The target was a Smr/MutS family protein from Eubacteriales.

Target sequence: MELDLHGKNLFQARTAVMSALARATAADYRLRIIHGHKQGSAIRDMVRSEFKNHPRVIRMESSPNPGQTIFVLREYA

Starting antibody Fv, numbered sequentially along each chain: VH: EVQLLESGGGLVQPGGSLRLSCAASGLTLSNYGITWVRQAPGKGLEWVSGIAPGGDRTYYADSVKGRFTISRDNSKNTLYLQMNSLRAEDTAVYYCAKTPHPDDKRSYWGQGTLVTVSS VL: DIQMTQSPSSLSASVGDRVTITCRSSQGVNDAVAWYQQKPEKAPQSLIYAADKLQSGVPSRFSGSGSGTDFTLTISNLQPEDFATYYCQQDLKPPKTFGGGTKVEIK

A model of the two together, with the target as the first chain:
């Protein structure tokens, strides 16, 4: 599952992340969030801080792309 | 056709060690989550240990942490369970199983190998 | 850890019956629940994945339902080969615990 947050303000981005997490199923092992850095780091920092303890987010994985954050929703093993 | 074949079971005294093997054919083990599941005689299924695709994460039930080690040899397409400090309550049939994955949703189980821990 | 509470532990039924087995998780597991059938001295076999999806080759008289914490396996028109023990498992995150099992016996 991918979610592109480019062009959204913080409220729109937060709402989009909440909606994606609500729609996720057992087929969705990862949610790849594309937030970029055009508006500074505000969207990235919101994503990483406000969803860290969300019930559907088991953990966050490192991405080599600084414009992306990966939520782990289900473990393979 | 996918096959998983466990081996290495047998009779061992308490405090002893065994290494179980799970040889795979028809699939590449490193692409999938693989687990060990055990079943004591007359009892239900108990999840024991798991290893993630690529091997970067391993997991253990509390009952076996510190005593059992899951590993994989990709060149032999084989999963291992090293069992140390064995106890009578570890007596069970041990199965290896491939977990569902987005690329292959089927679960495959081996036939099991019996481990008996007895004086 | 997520506990899986399965009920009943056993039931007696006749060929042609509809039987229902339930499984409750101690935490939400979305639809990440699998069901297995095990016959004596055999390895478990997969029936259902993702709460309600049949594995390939499983007869349509088997069905699964549920989401969140409450899950059900239903066998309609029970056949002689369906007398076995059934297990649920949460498949969300390790430890990927099993229910205690339900033995379905001939009446």
């Amino acid at each position: 599952m991918e979610l592109d947050l480019h062009g959204k303000n913080l409220f729109q981005a937060r709402t989009a992340v909440m909606s994606a997490l609500a729609r996720a199923t057992a087929a969705d092992y990862r949610l790849r969030i594309i937030h970029g850095h055009k508006q500074g780091s505000a969207i990235r920092d919101m994503v990483r801080s406000e969803f860290k303890n969300h019930p559907r987010v088991i953990r966050m994985e490192s991405s080599p792309n600084p414009g992306q954050t990966i939520f782990v929703l289900r473990e393979y093993a | 056709e996918v096959q998983l074949l466990e081996s290495g079971g047998g009779l061992v005294q308490p405090g002893g060690s065994l290494r179980l093997s799970c040889a795979a054919s028809g699939l590449t083990l490193s692409n999938y989550g693989i687990t060990w599941v055990r079943q004591a005689p007359g009892k239900g299924l108990e999840w024991v240990s798991g290893i993630a695709p690529g091997g970067d994460r391993t997991y253990y039930a509390d009952s076996v942490k510190g005593r059992f080690t899951i590993s994989r040899d990709n060149s032999k397409n084989t999963l291992y369970l090293q069992m140390n400090s064995l106890r009578a309550e570890d007596t069970a049939v041990y199965y290896c199983a491939k977990t569902p994955h987005p690329d292959d949703k089927r679960s495959y189980w081996g036939q099991g190998t019996l481990v008996t821990v007895s004086s | 850890d997520i506990q899986m509470t399965q009920s009943p532990s056993s039931l007696s039924a006749s060929v042609g019956d509809r039987v229902t087995i339930t499984c409750r998780s101690s935490q939400g597991v979305n639809d990440a629940v699998a069901w297995y059938q095990q016959k004596p001295e055999k390895a478990p076999q997969s029936l259902i994945y993702a709460a309600d999806k049949l594995q390939s080759g499983v007869p349509s008289r088997f069905s699964g339902s549920g989401s969140g914490t409450d899950f059900t396996l239903t066998i309609s028109n029970l056949q002689p080969e369906d007398f076995a023990t059934y297990y649920c498992q949460q498949d969300l995150k390790p430890p990927k615990t099993f229910g205690g099992g339900t033995k379905v016996e001939i009446k």

All structures and effects on binding were computed from a model's assessment of the interface, and none was measured.

The first mutant, VL L92F in CDR-L3, weakened the modelled interaction. In the starting design, the leucine lay against target R74 while its backbone hydrogen-bonded to the backbone of target E75. With phenylalanine, the binder could not be placed reliably on the target. The larger, rigid ring may have fitted poorly beside that backbone pairing. The starting sequence remained the working design.

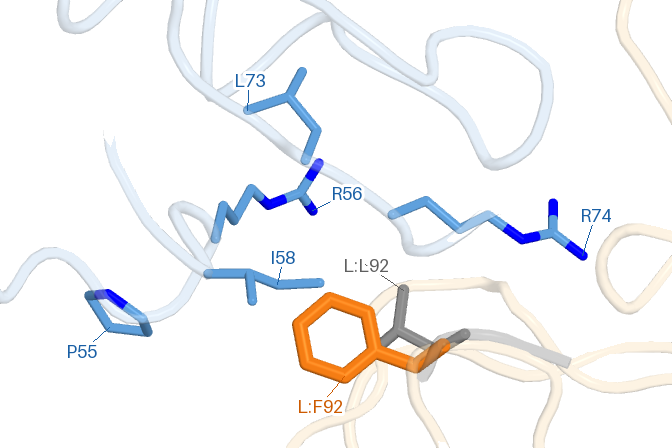
VL L92F is shown near target R56, I58, L73 and R74, with the old side chain gray, the new one orange and target residues blue. Only one of the repeated predictions is pictured each time, with dashes for its possible hydrogen bonds; some don't hold up in repeat predictions, and the text doesn't count them.

VL K96Y, also in CDR-L3, was predicted to destabilize the complex severely. The lysine had hydrogen-bonded to the backbone of target E75 and Y76 and rested against target A77, the last residue of the chain. The mutant gave no dependable structure. A slender side chain ending in an amine suits backbone oxygens, and a stiff phenol probably could not reach them in the same way.

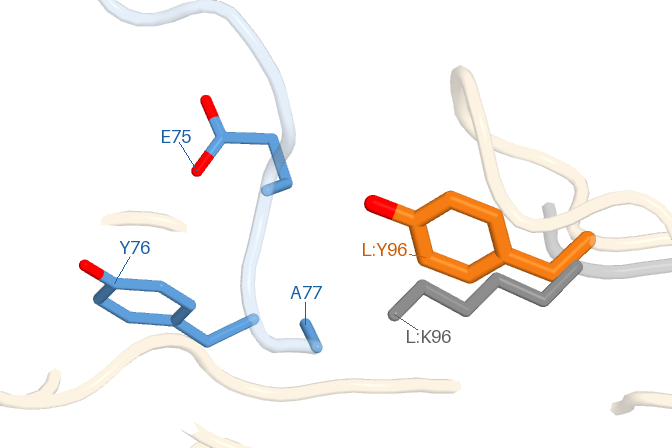
VL K96Y is shown with target E75, Y76 and A77.

The CDR-L2 substitution VL A50T was inferior by the score. Alanine and threonine alike only grazed target A26. Elsewhere, VL K96 gained a hydrogen bond to the backbone of target A77, while VL P94 lost its contact with that residue. These small changes did not clearly explain the result, and alanine stayed.

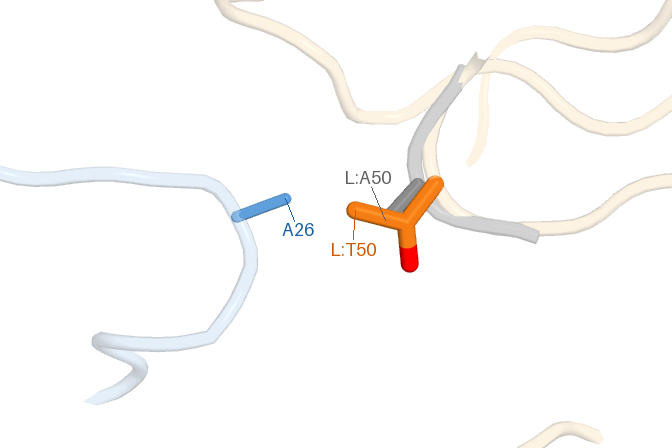
VL A50T is shown beside target A26.

With VL D91A in CDR-L3, the modelled interaction got weaker. The aspartate had lain against target R74 and formed a salt bridge with it, alongside a hydrogen bond from its own backbone. The mutant's placement was uncertain, but a methyl group offers no polar partner to an arginine, which plausibly accounted for the loss.

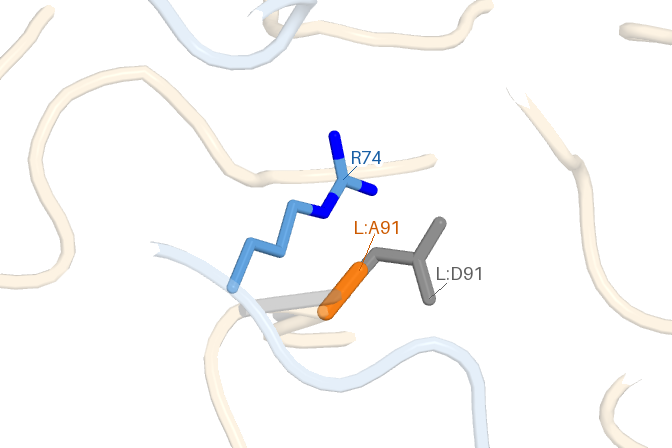
VL D91A is shown beside target R74.

VH T99V in CDR-H3 was predicted to destabilize the complex. The threonine had hydrogen-bonded to the backbone of target Y76, and no reliable binding arrangement emerged with valine. Because valine has nearly the same shape but carries a methyl in place of the hydroxyl, the comparison pointed to the hydrogen bond as the useful feature.

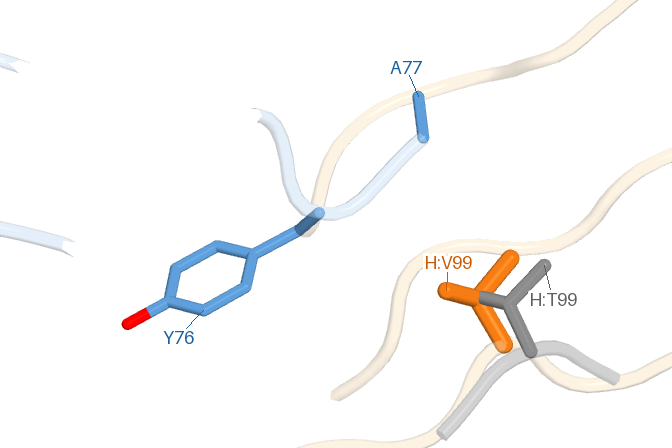
VH T99V is shown with target Y76 and A77.

Back in CDR-L3, VL K96H was inferior to the working design by the score. Histidine kept the hydrogen bond to the backbone of target E75 and the contact with target A77, but bonded to the backbone of A77 instead of Y76. VH T99 also lost its bond to target Y76, and VL L92 and VL P94 lost their packing against target R74 and A77, respectively. Taken with the tyrosine mutant, this suggested that lysine's reach, flexibility or charge served this site better than a polar ring did.

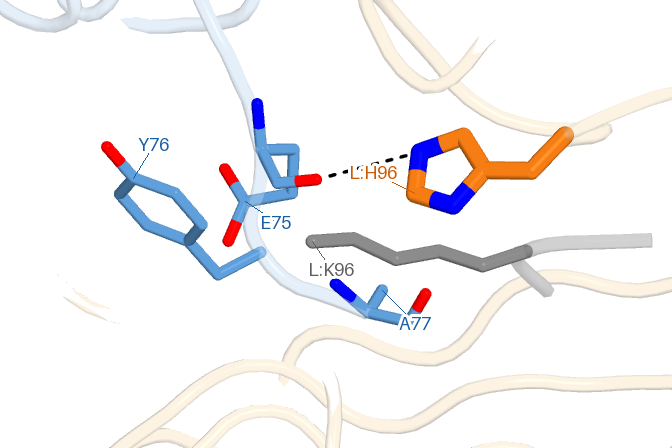
VL K96H is shown with target E75, Y76 and A77.

The modelled interaction got weaker with VL L92I in the same loop. Like leucine, isoleucine lay against target R74 and preserved the backbone pairing with target E75. The contacts therefore offered no explanation, and the working design was still the starting sequence.

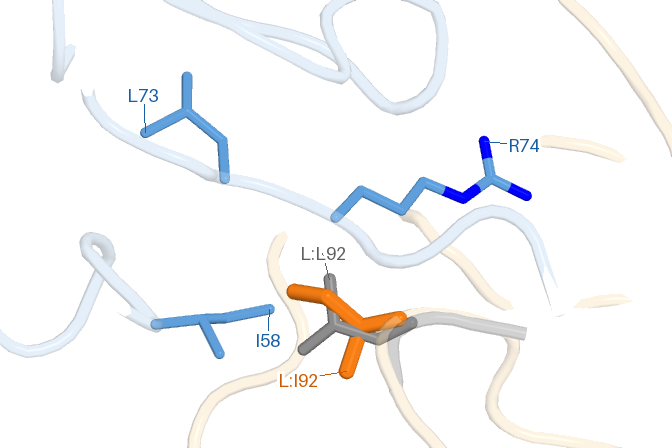
VL L92I is shown near target I58, L73 and R74.

VH A52Y in CDR-H2 made the modelled interaction stronger. Alanine had scarcely reached target A77. Tyrosine lay against target E75, Y76 and A77 and hydrogen-bonded to target R30, R59 and E75. Its ring appeared to fill unused space beside the target's terminal loop, while its hydroxyl, able both to donate and to accept hydrogen bonds, reached the arginines on the target's strands. These gains evidently outweighed the loss of hydrogen bonds from VL N30 to target R56 and from VL K96 to the backbone of target Y76. The mutant became the working design.

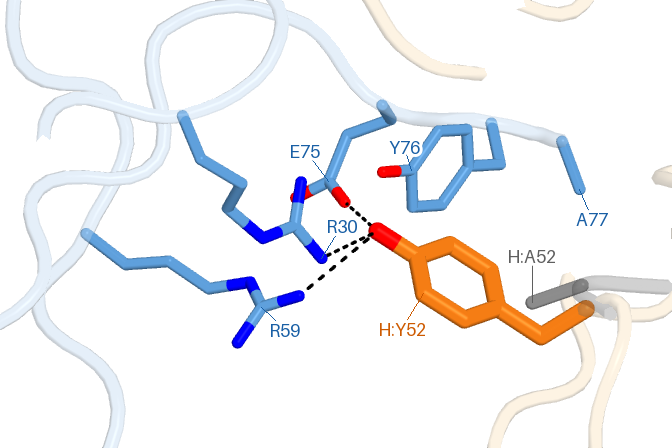
VH A52Y is shown with target R30, R59, E75, Y76 and A77.

On that background, VH R57Q in CDR-H2 was far inferior by the score. The arginine had packed against target R59 despite their like charges, whereas glutamine made only marginal contact. VL D31 also lost contact with target T25, and VL N30 gained one with target R56. Arginines can stack through their flat guanidinium groups, so the lost packing may have been worth more than any relief from repulsion. Arginine was retained.

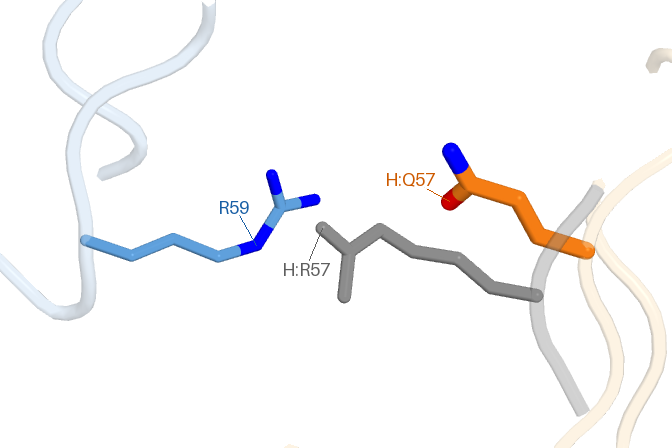
VH R57Q is shown beside target R59.

VL D91Q in CDR-L3 was predicted to stabilize the complex. Glutamine kept the backbone hydrogen bond to target R74 and replaced the salt bridge and packing with a side-chain hydrogen bond. VL K96 also gained a bond to the backbone of target A77. Read alongside the earlier alanine mutant, this suggested that the position needed a polar partner for target R74 but not a negative charge, at least with VH Y52 present. The substitution joined VH A52Y in the working design.

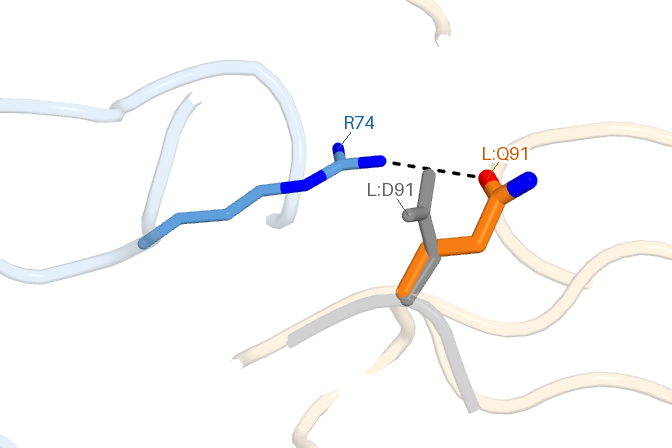
VL D91Q is shown beside target R74.

With VH Y52R in CDR-H2, the modelled interaction became much weaker. The tyrosine had linked target R30 and R59 with the terminal stretch from E75 to A77, and the arginine mutant could not be positioned with confidence. The substitution removed the aromatic ring and would probably have brought positive charge close to both target arginines. The like-charge contact tolerated at VH R57 thus did not seem to be a general allowance, and tyrosine stayed.

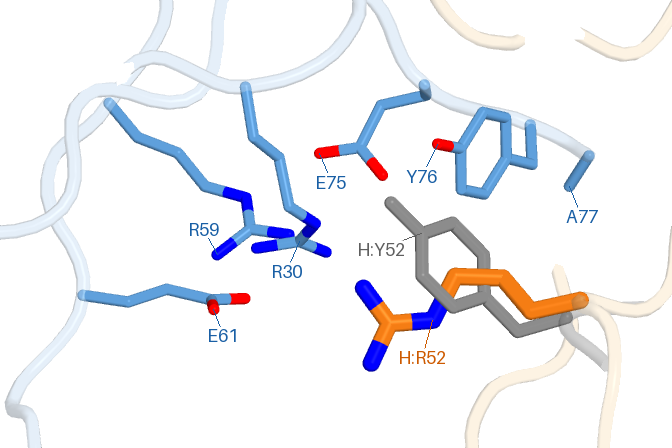
VH Y52R is shown with target R30, R59, E61, E75, Y76 and A77.

The CDR-L1 mutant VL D31S was superior by the score. Aspartate had rested against target T25 and A26 and hydrogen-bonded to the backbone of A26, while serine only brushed that alanine. Elsewhere, VL L92 gained a contact with target I58. The local losses did not explain the improvement, although the smaller, neutral residue may have let VL settle more favorably nearby. The substitution was carried forward with VH A52Y and VL D91Q.

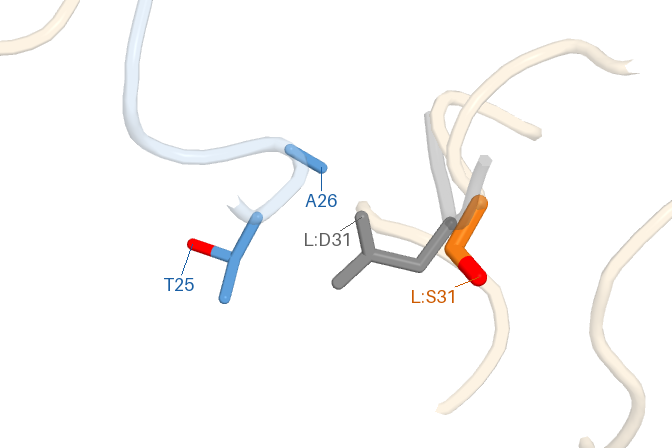
VL D31S is shown with target T25 and A26.

VH I51L in CDR-H2 left the modelled interaction essentially unchanged. Both side chains made only glancing contact with target A77, consistent with an exchange of similar hydrophobic residues at a position that contributed little directly. The working design kept isoleucine.

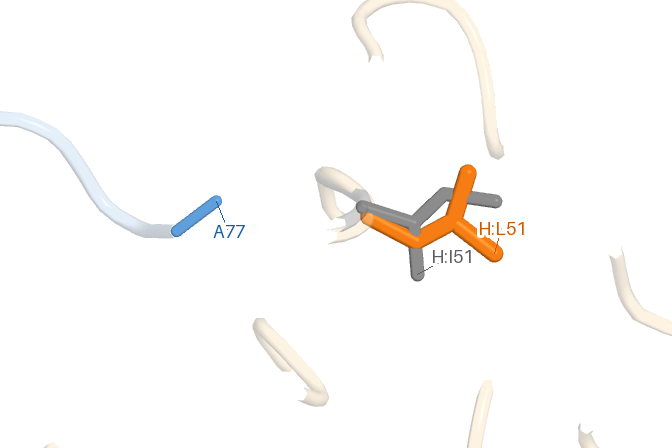
VH I51L is shown near target A77.

For VH T99A in CDR-H3, the prediction was a strongly destabilized complex. Alanine lacked the hydroxyl that had bonded to the backbone of target Y76, and the mutant yielded no trustworthy placement. Both valine and alanine had now fallen short, on different backgrounds, which reinforced the inference that this hydroxyl mattered.

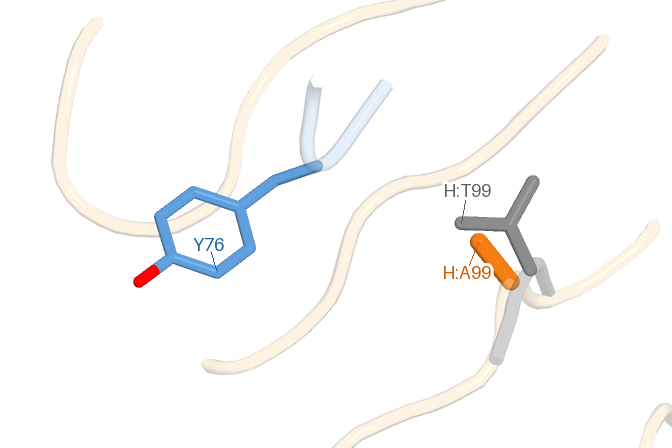
VH T99A is shown near target Y76, with the mutant laid onto the earlier design's pose.

VH H101I, further along CDR-H3, was markedly inferior by the score. Histidine had lain against target Y76, but isoleucine met target R74 instead, and the binder shifted on the target. VH T99 lost its hydrogen bond to the backbone of target Y76, VL K96 lost its bond to the backbone of target A77, and VL L92 parted from target I58. The flat histidine ring may have held the alignment against the tyrosine in a way that a branched aliphatic side chain could not. Histidine was kept.

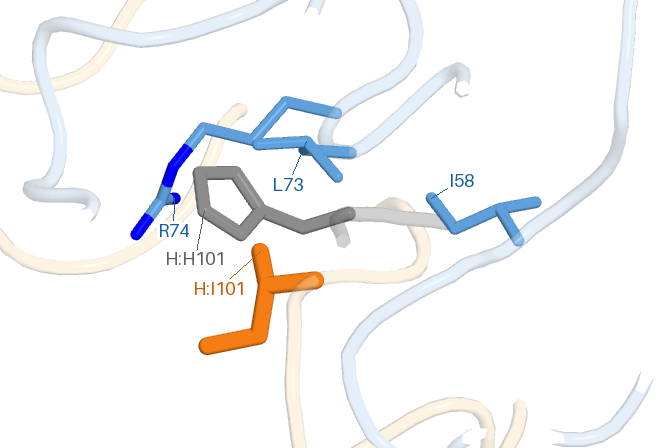
VH H101I is shown near target I58, L73 and R74, with the old binder laid onto the new pose.

VL L92I in CDR-L3, repeated on the updated working design, was about level with it by the score. Isoleucine preserved the contact with target R74 and the backbone pairing with target E75, but lacked leucine's contact with target I58. The contacts did not reveal why a substitution that had been unfavorable in the starting sequence was now tolerated. It offered no predicted gain on either background, and leucine remained.

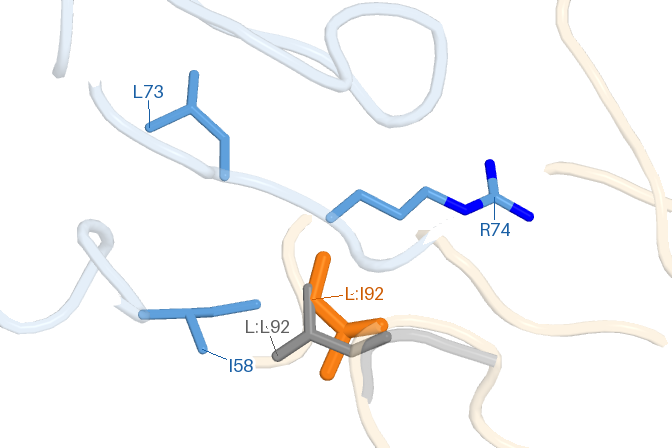
VL L92I is shown on the updated design with target I58, L73 and R74.

The best design overall combined VH A52Y, VL D91Q and VL D31S. It was far superior to the starting design by the score, and its interface was predicted with confidence.

Final sequence: VH: EVQLLESGGGLVQPGGSLRLSCAASGLTLSNYGITWVRQAPGKGLEWVSGIYPGGDRTYYADSVKGRFTISRDNSKNTLYLQMNSLRAEDTAVYYCAKTPHPDDKRSYWGQGTLVTVSS VL: DIQMTQSPSSLSASVGDRVTITCRSSQGVNSAVAWYQQKPEKAPQSLIYAADKLQSGVPSRFSGSGSGTDFTLTISNLQPEDFATYYCQQQLKPPKTFGGGTKVEIK

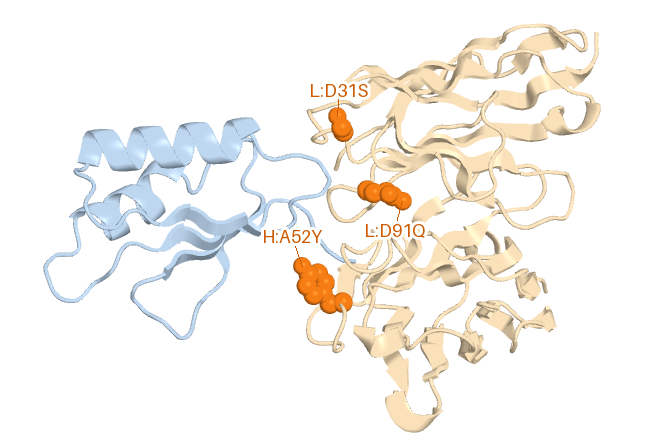
The whole final complex is shown with the target pale blue, the binder pale orange and the side chains that differ from the start as orange spheres.

The predictions favored a binder that gripped the target's terminal stretch, R74 to A77, with both chains and supplied hydrogen bonds to its backbone. On VH, they favored tyrosine at 52 to cover that stretch and reach target R30 and R59, threonine's hydroxyl at 99 for the backbone of target Y76, and histidine's ring at 101 against the same residue. Arginine at VH 57 was preferred to glutamine beside target R59, despite the like charge. VH P53, Y59, P100 and P102 completed the surface around target Y29, Y76 and A77, but were never varied.

On VL, the predictions favored a polar partner for target R74 at 91, with glutamine the best of those tried. They also favored leucine at 92, beside target I58 and R74 and paired with the backbone of target E75, and a long, flexible lysine at 96 for the terminal backbone. At VL 31, small, neutral serine was preferred to aspartate even though it touched the target less. The substitutions to avoid, by these predictions, were rings at VL 92 or 96, alanine at VL 91, threonine at VL 50, arginine at VH 52, glutamine at VH 57, isoleucine at VH 101 and removal of the hydroxyl at VH 99.